Client: The target is the FAD assembly factor SdhE from Pseudomonadota, and the starting design is a 79-residue minibinder.

Target sequence: MIKKMDAYRKKIIFRSNHRGIKEMDLILGNYAKNNVERMNDKELKMFDDLIDIPDPELFEWFSNRGTQDIPSKFKDLVNDILLKIVK

Starting design: SPILSLKEANRRLARIVDELIEDLAKAETLEDKLRVVEKAMRKMAVLAKRMPDSGMDYFLRVFAKVDAIYKEVIRRINQ

Folding the sequences together gives this model.
Amino acid sequence: MIKKMDAYRKKIIFRSNHRGIKEMDLILGNYAKNNVERMNDKELKMFDDLIDIPDPELFEWFSNRGTQDIPSKFKDLVNDILLKIVK
Amino acid sequence: SPILSLKEANRRLARIVDELIEDLAKAETLEDKLRVVEKAMRKMAVLAKRMPDSGMDYFLRVFAKVDAIYKEVIRRINQ
């Protein structure tokens, strides 16, 4: 039996890929395509909350200049995204 | 942004598509067709934030058709 990805995950992937700022589309869109399907419910809600944050603020977090202002609940997720951009 | 009812979300989606079709028929150059399709895609991206989960499969099918038009216009520009 083949399961299709649910609508909630599909919406998250779509929103991650269509933000309107090319760098943010690449960073979040690629991460979402590679990771969202296997996220558990808690991880998925955390990612959903992250992508609701406006791009100017998120861009600061993905640069070294904004690292210490990252809310503690997002630190592990942002670090994982940053790790997977490199290389 | 509050999530829309399915009826309202699909009504807005239909308006985006109707405008796209009308504007494509009026566009005289490939560059104008590109601008028109990109506008529709941006409107759909904004709508997606308010789309109920129950409407996402249909939304994505519509988007795939718009995206195919975008890719064809790009192909013709680059030929």
């Amino acid at each position: 039996m083949i399961k299709k990805m649910d609508a909630y995950r599909k919406k998250i992937i779509f929103r991650s890929n269509h933000r309107g700022i090319k760098e943010m589309d690449l960073i979040l869109g690629n991460y979402a395509k590679n990771n969202v399907e296997r996220m558990n419910d808690k991880e998925l809600k955390m990612f959903d909350d992250l992508i609701d944050i406006p791009d100017p603020e998120l861009f600061e977090w993905f640069s070294n200049r904004g690292t210490q202002d990252i809310p503690s609940k997002f630190k592990d997720l942002v670090n994982d995204i940053l790790l997977k951009i490199v290389k | 942004s509050p999530i829309l009812s399915l009826k309202e979300a699909n009504r807005r989606l239909a308006r985006i598509v109707d405008e796209l079709i009308e504007d494509l028929a009026k566009a005289e150059t490939l560059e104008d067709k590109l601008r028109v399709v990109e506008k529709a895609m941006r409107k759909m991206a904004v709508l997606a934030k308010r789309m109920p989960d129950s409407g996402m499969d249909y939304f994505l099918r519509v988007f795939a058709k718009v995206d195919a038009i975008y890719k064809e216009v790009i192909r013709r520009i680059n030929q």

How does the binder sit?

Consultant: Its second and third helices lie against a mostly helical patch of the target. Binder residues A48, F59, L60 and F63 gather around the target's F14, while A45 and F63 meet the target's H18 in a loop. The binder's D53 and D57 form salt bridges with the target's K11 and K10 respectively. That K11 also rests against binder M56 and shares a backbone hydrogen bond with binder M51. All structures and binding outcomes here are computational estimates, and none has been measured.

Client: We compare each variant with the incumbent, the best design so far. What happens with F59I and L60Y? Both original residues touch the target's F14, and L60 also touches its K10.

Consultant: The pair is predicted to be severely damaging, and no reliable bound arrangement emerges. Isoleucine removes an aromatic ring while tyrosine adds a bulky one next door, so either could spoil the fit around F14.

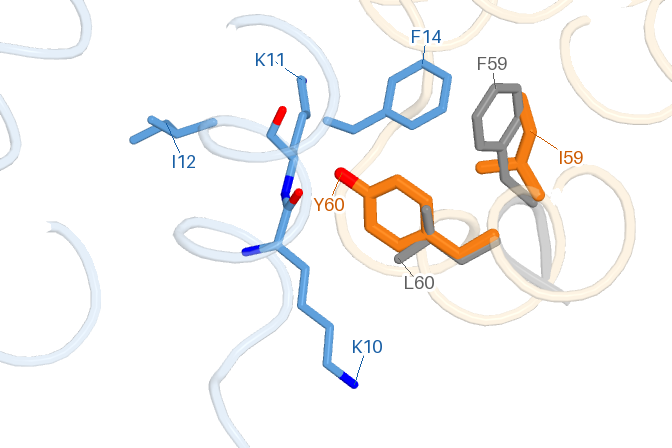
F59I and L60Y, overlaid on the earlier pose near target K10, K11 and F14, with old side chains gray, new ones orange and target residues blue. Throughout, dashed lines are the polar contacts of just the one model drawn; the text goes by what most predictions agree on, which may be fewer bonds.

Client: What about I3L with F63R? I3, in a binder loop, grazes the target's K11, and F63 lies against its F14 and H18.

Consultant: This variant underperforms badly in silico, with no dependable pose. Replacing a ring with a charged chain beside F14 seems the likelier cause, though the milder I3L cannot be cleared.

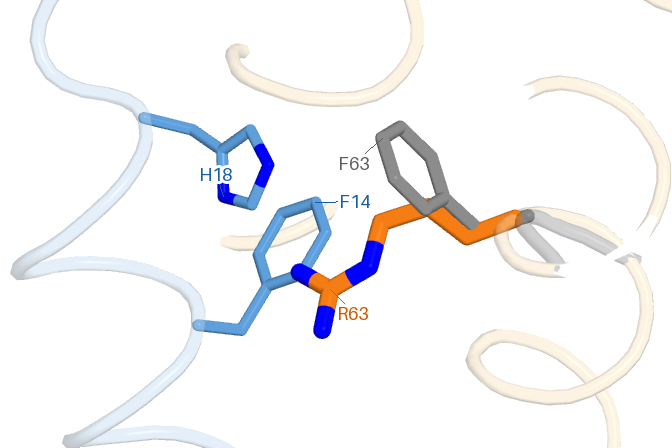
F63R, overlaid on the earlier pose beside target F14 and H18.

Client: And D53L, at the helix 3 aspartate that pairs with the target's K11?

Consultant: The predicted effect is strongly negative, and the binder's placement becomes uncertain. Leucine cannot form a salt bridge, which suggests that the starting design leans on that charge pair.

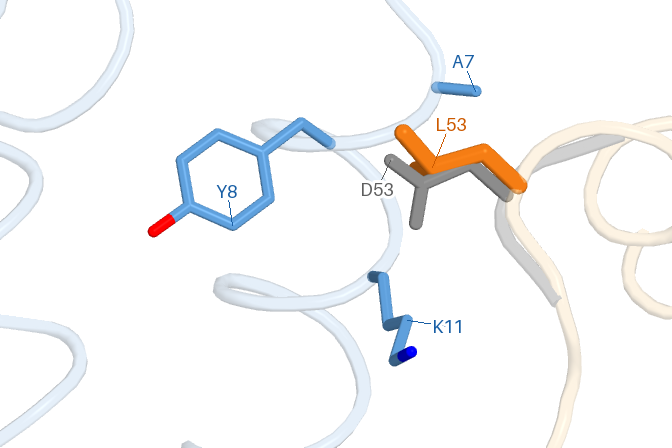
D53L, overlaid on the earlier pose near target A7, Y8 and K11.

Client: How do D53M and M56Y fare together? Both original residues contact the target's K11.

Consultant: They fall far short of the incumbent in silico, leaving no trustworthy contacts to read. The lysine loses its charge partner just as a flexible neighbour becomes a rigid ring, and either might matter.

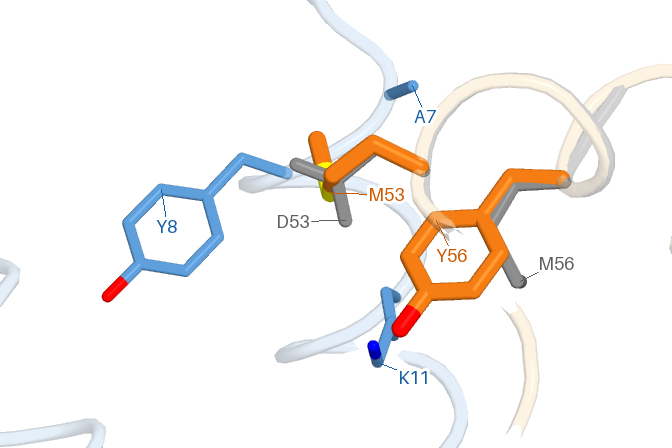
D53M and M56Y, overlaid on the earlier pose near target A7, Y8 and K11.

Client: What does F59M do, where the binder's ring meets the target's F14?

Consultant: It is predicted to be highly damaging, and the model finds no convincing complex. Methionine is hydrophobic too, so the position probably needs the size and flat shape of phenylalanine, whether to meet F14 or to brace the binder's helices.

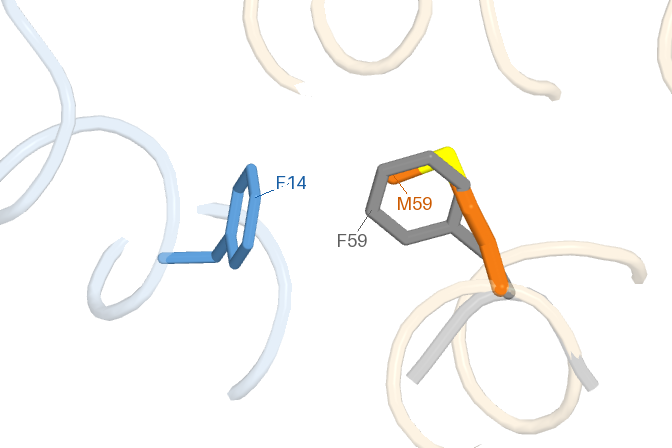
F59M, overlaid on the earlier pose beside target F14.

Client: Consider K49Q with D53A. K49, on helix 2, only brushes the target's R15, while D53 has its salt bridge to the target's K11.

Consultant: The predicted effect is sharply negative, with no settled binding mode. Alanine gives up the charge and offers little surface in return, a plausible cause, although K49Q may contribute.

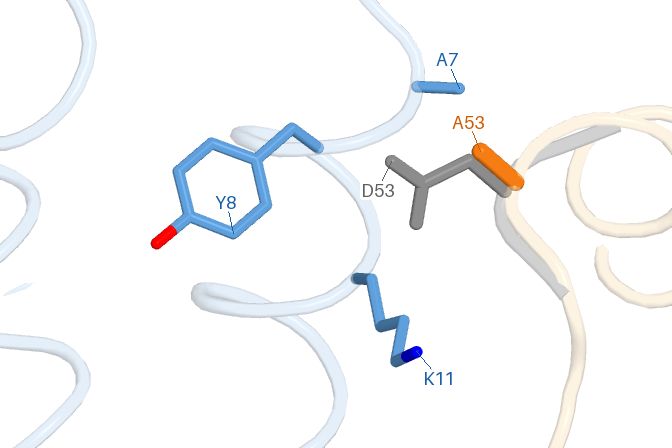
D53A, overlaid on the earlier pose near target A7, Y8 and K11.

Client: What about M41R? That helix 2 methionine has no consistent contact with the target.

Consultant: It is predicted to be tolerated, about level with the incumbent, and is not carried forward. The arginine just reaches the target's H18, apparently too lightly to make a difference here.

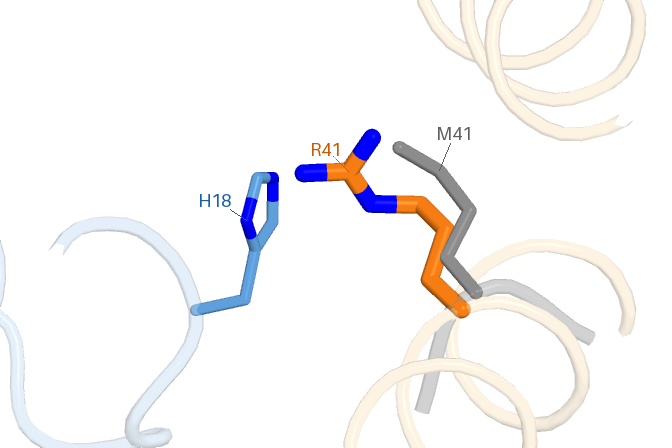
M41R beside target H18.

Client: And A45E with L60Q? A45 sits against the target's H18, and L60 against its K10 and F14.

Consultant: The variant underperforms by a wide margin in silico and has no credible docked position. Both substitutions put polar groups where nonpolar side chains touch the target, which may make these surfaces costlier to bury.

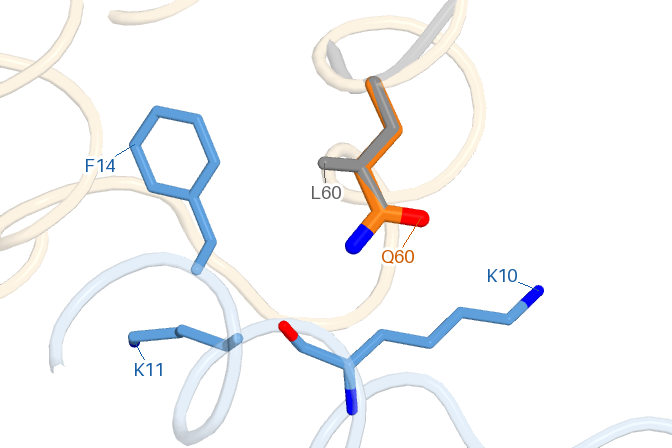
L60Q, overlaid on the earlier pose near target K10, K11 and F14.

Client: Suppose we take D53I and L60I, changing the partner of the target's K11 and the leucine against its K10 and F14.

Consultant: That is predicted to be very damaging, and the interface cannot be placed with confidence. Besides removing the salt bridge, it puts two side chains that branch close to the backbone into helix 3, where they may fit poorly.

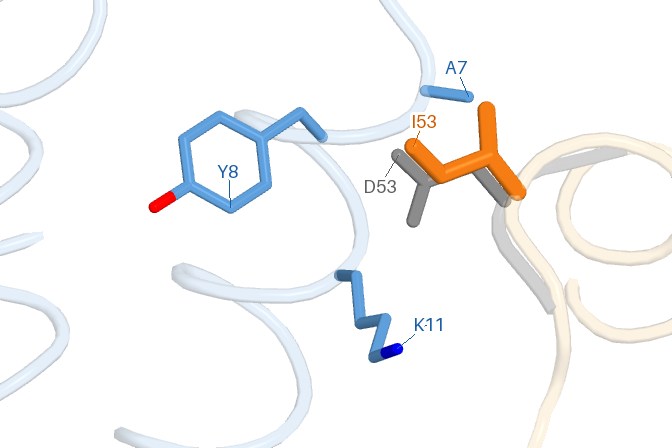
D53I, overlaid on the earlier pose near target A7, Y8 and K11.

Client: How about I3K with F63M? I3 lightly touches the target's K11, and F63 spans its F14 and H18.

Consultant: The predicted effect is heavily negative, without a reliable pose. Methionine may be a poor stand-in for the ring, or the new lysine may repel K11. The pairing leaves that open.

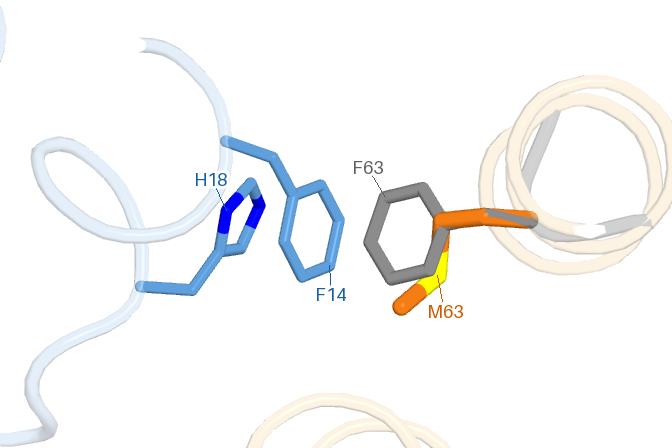
F63M, overlaid on the earlier pose beside target F14 and H18.

Client: What happens with M56R, at the methionine lying against the target's K11?

Consultant: It greatly underperforms in silico, and no clear bound structure results. A positive charge near the target's K10 and K11 is probably repelled, whereas methionine can cover the hydrocarbon stem of a lysine.

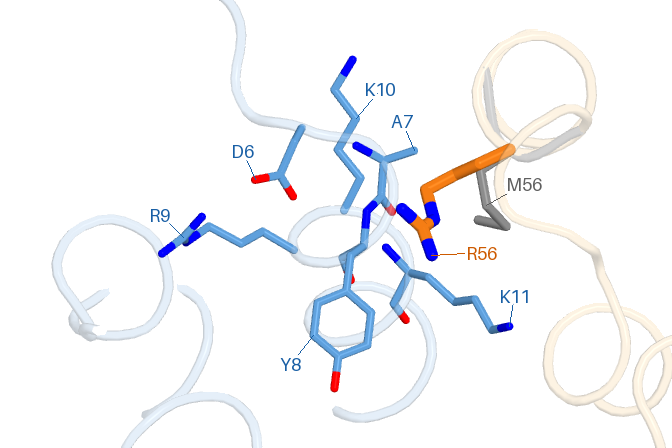
M56R, overlaid on the earlier pose near target residues D6 through K11.

Client: And M56R combined with L60Q, altering the contacts with the target's K11, K10 and F14 at once?

Consultant: The combination is predicted to be severely damaging, again with uncertain placement. M56R does that by itself, so we learn only that glutamine offers no rescue.

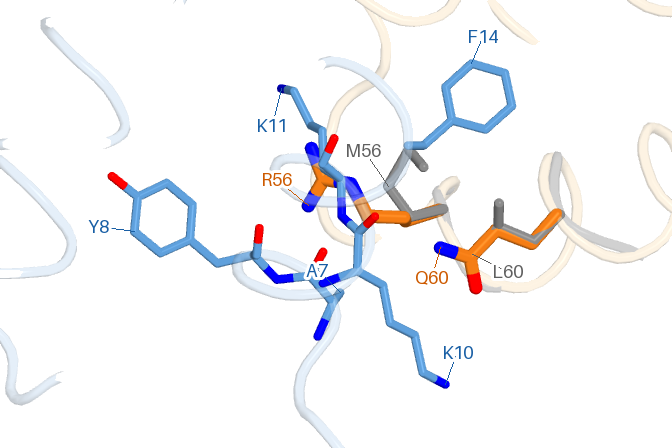
M56R and L60Q, overlaid on the earlier pose near target A7, Y8, K10, K11 and F14.

Client: What of A48N with D57W? A48 nestles against the target's F14, and D57 forms a salt bridge with its K10.

Consultant: The predicted effect is strongly negative, and no dependable interface appears. Asparagine may crowd F14, and tryptophan trades a charge pair for bulk, but their shares cannot be separated.

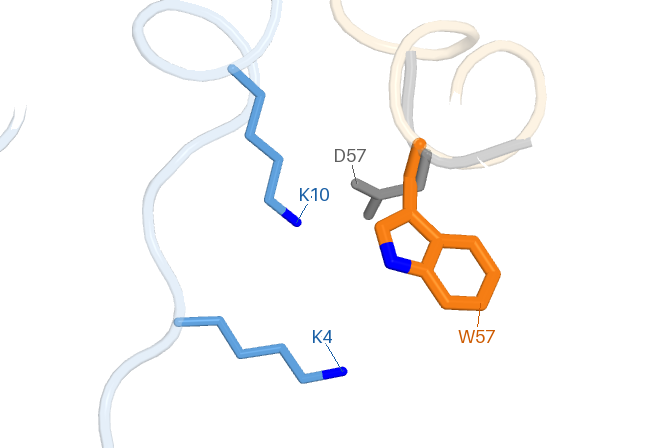
D57W, overlaid on the earlier pose near target K4 and K10.

Client: What does I21G do? I21 is on helix 1 and makes no regular contact with the target.

Consultant: It is predicted to be advantageous, so this variant becomes the incumbent. The glycine makes no regular contact either, so the contacts do not explain the gain. Removing the side chain might let the binder's helices settle differently, but that is speculation, and glycine usually destabilises a helix.

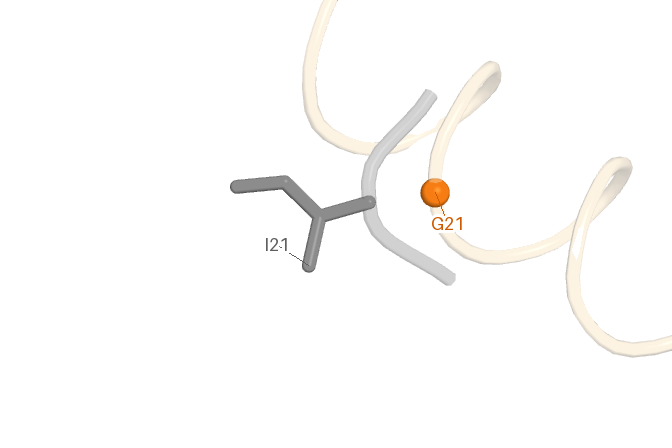
I21G, with no target residue close enough to be drawn.

Client: With G21 in place, how does L60Q fare alone, at the leucine touching the target's K10 and F14?

Consultant: It badly underperforms the new incumbent in silico, with no convincing pose. Glutamine is similar in size, so its polarity is a likely problem between an aromatic ring and a lysine stem.

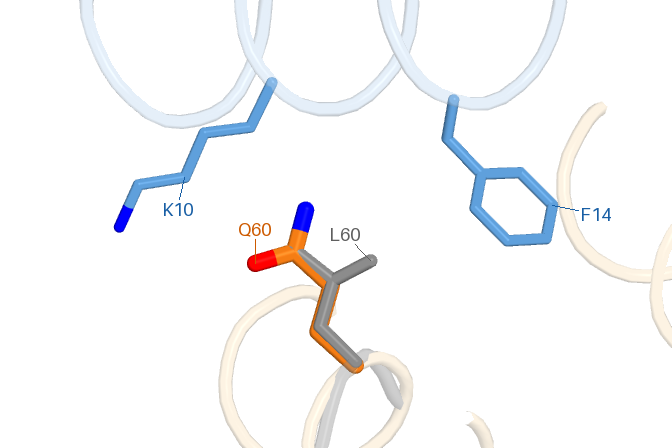
L60Q, overlaid on the earlier pose beside target K10 and F14.

Client: And I3R with D53P? I3 skims the target's K11, while D53 now rests against the target's Y8 as well as pairing with K11.

Consultant: They are predicted to be highly damaging, and the binding mode is unresolved. Proline removes the charge and constrains the backbone, while arginine brings a like charge toward K11. Either could be responsible.

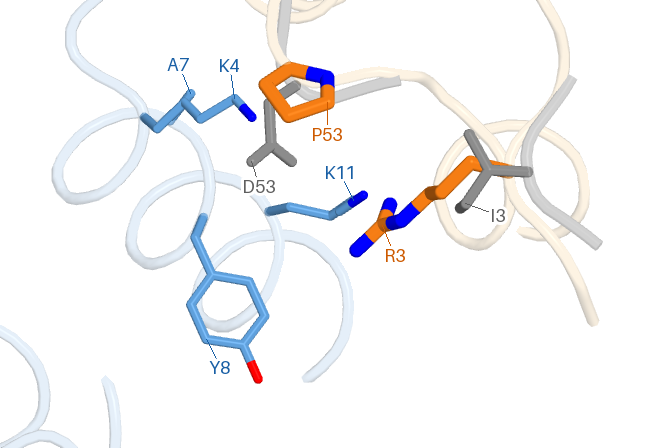
I3R and D53P, overlaid on the earlier pose near target K4, A7, Y8 and K11.

Client: What about M41R with D53L? M41 has no lasting target contact, and D53 touches the target's Y8 and bridges to its K11.

Consultant: This variant outperforms the incumbent in silico, and both substitutions are kept. R41 lightly touches the target's H18, while L53 lies against its A7, Y8 and K11, so hydrophobic packing plausibly makes up for the lost salt bridge. Yet on the starting design, D53L alone is predicted to be very damaging and M41R merely tolerated. Leucine therefore seems to need G21, R41 or both, and these variants cannot say which.

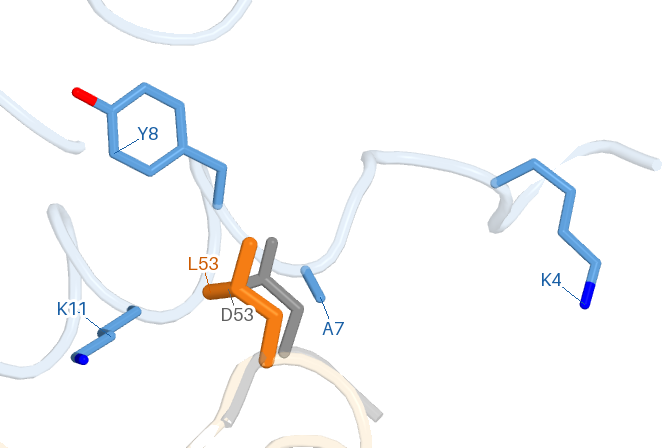
D53L near target K4, A7, Y8 and K11.

Client: Which design is best overall?

Consultant: The one carrying I21G, M41R and D53L. It far outperforms the starting design in silico, and its interface is predicted with confidence. The binder's K49 now shares a backbone hydrogen bond with the target's K11, and A45 is no longer among the main contacts.

Final design: SPILSLKEANRRLARIVDELGEDLAKAETLEDKLRVVEKARRKMAVLAKRMPLSGMDYFLRVFAKVDAIYKEVIRRINQ

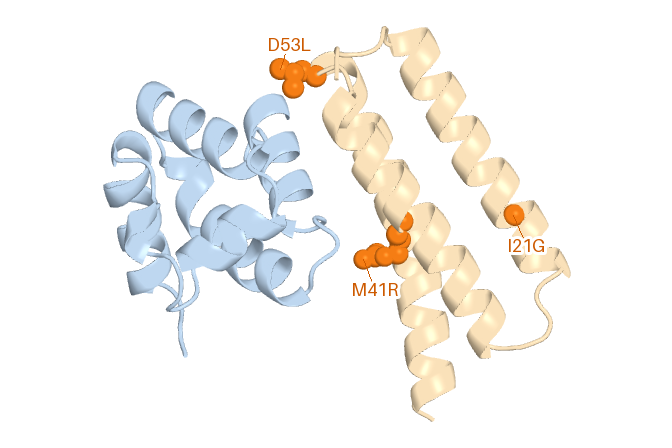
The whole final complex, with the target pale blue, the binder pale orange and side chains that differ from the start as orange spheres.

Client: So what does this target want from a binder?

Consultant: The predictions favor a close nonpolar fit around the target's F14 and H18, with phenylalanine at binder position 59 and leucine at 60. They also support keeping phenylalanine at 63 and alanine at 48, though those change only in paired substitutions. For the target's lysines, they favor an uncharged methionine at 56 against K11, with backbone hydrogen bonds nearby, and an aspartate at 57 facing K10, also changed only in a pair.

Binder position 53 depends on context: aspartate is favored in the starting design, while leucine against the target's A7, Y8 and K11 is favored in the company of G21 and R41. The predictions argue against a positive charge at 56, a polar side chain at 60, losing the ring at 59, and dropping the salt bridge at 53 without supporting changes elsewhere.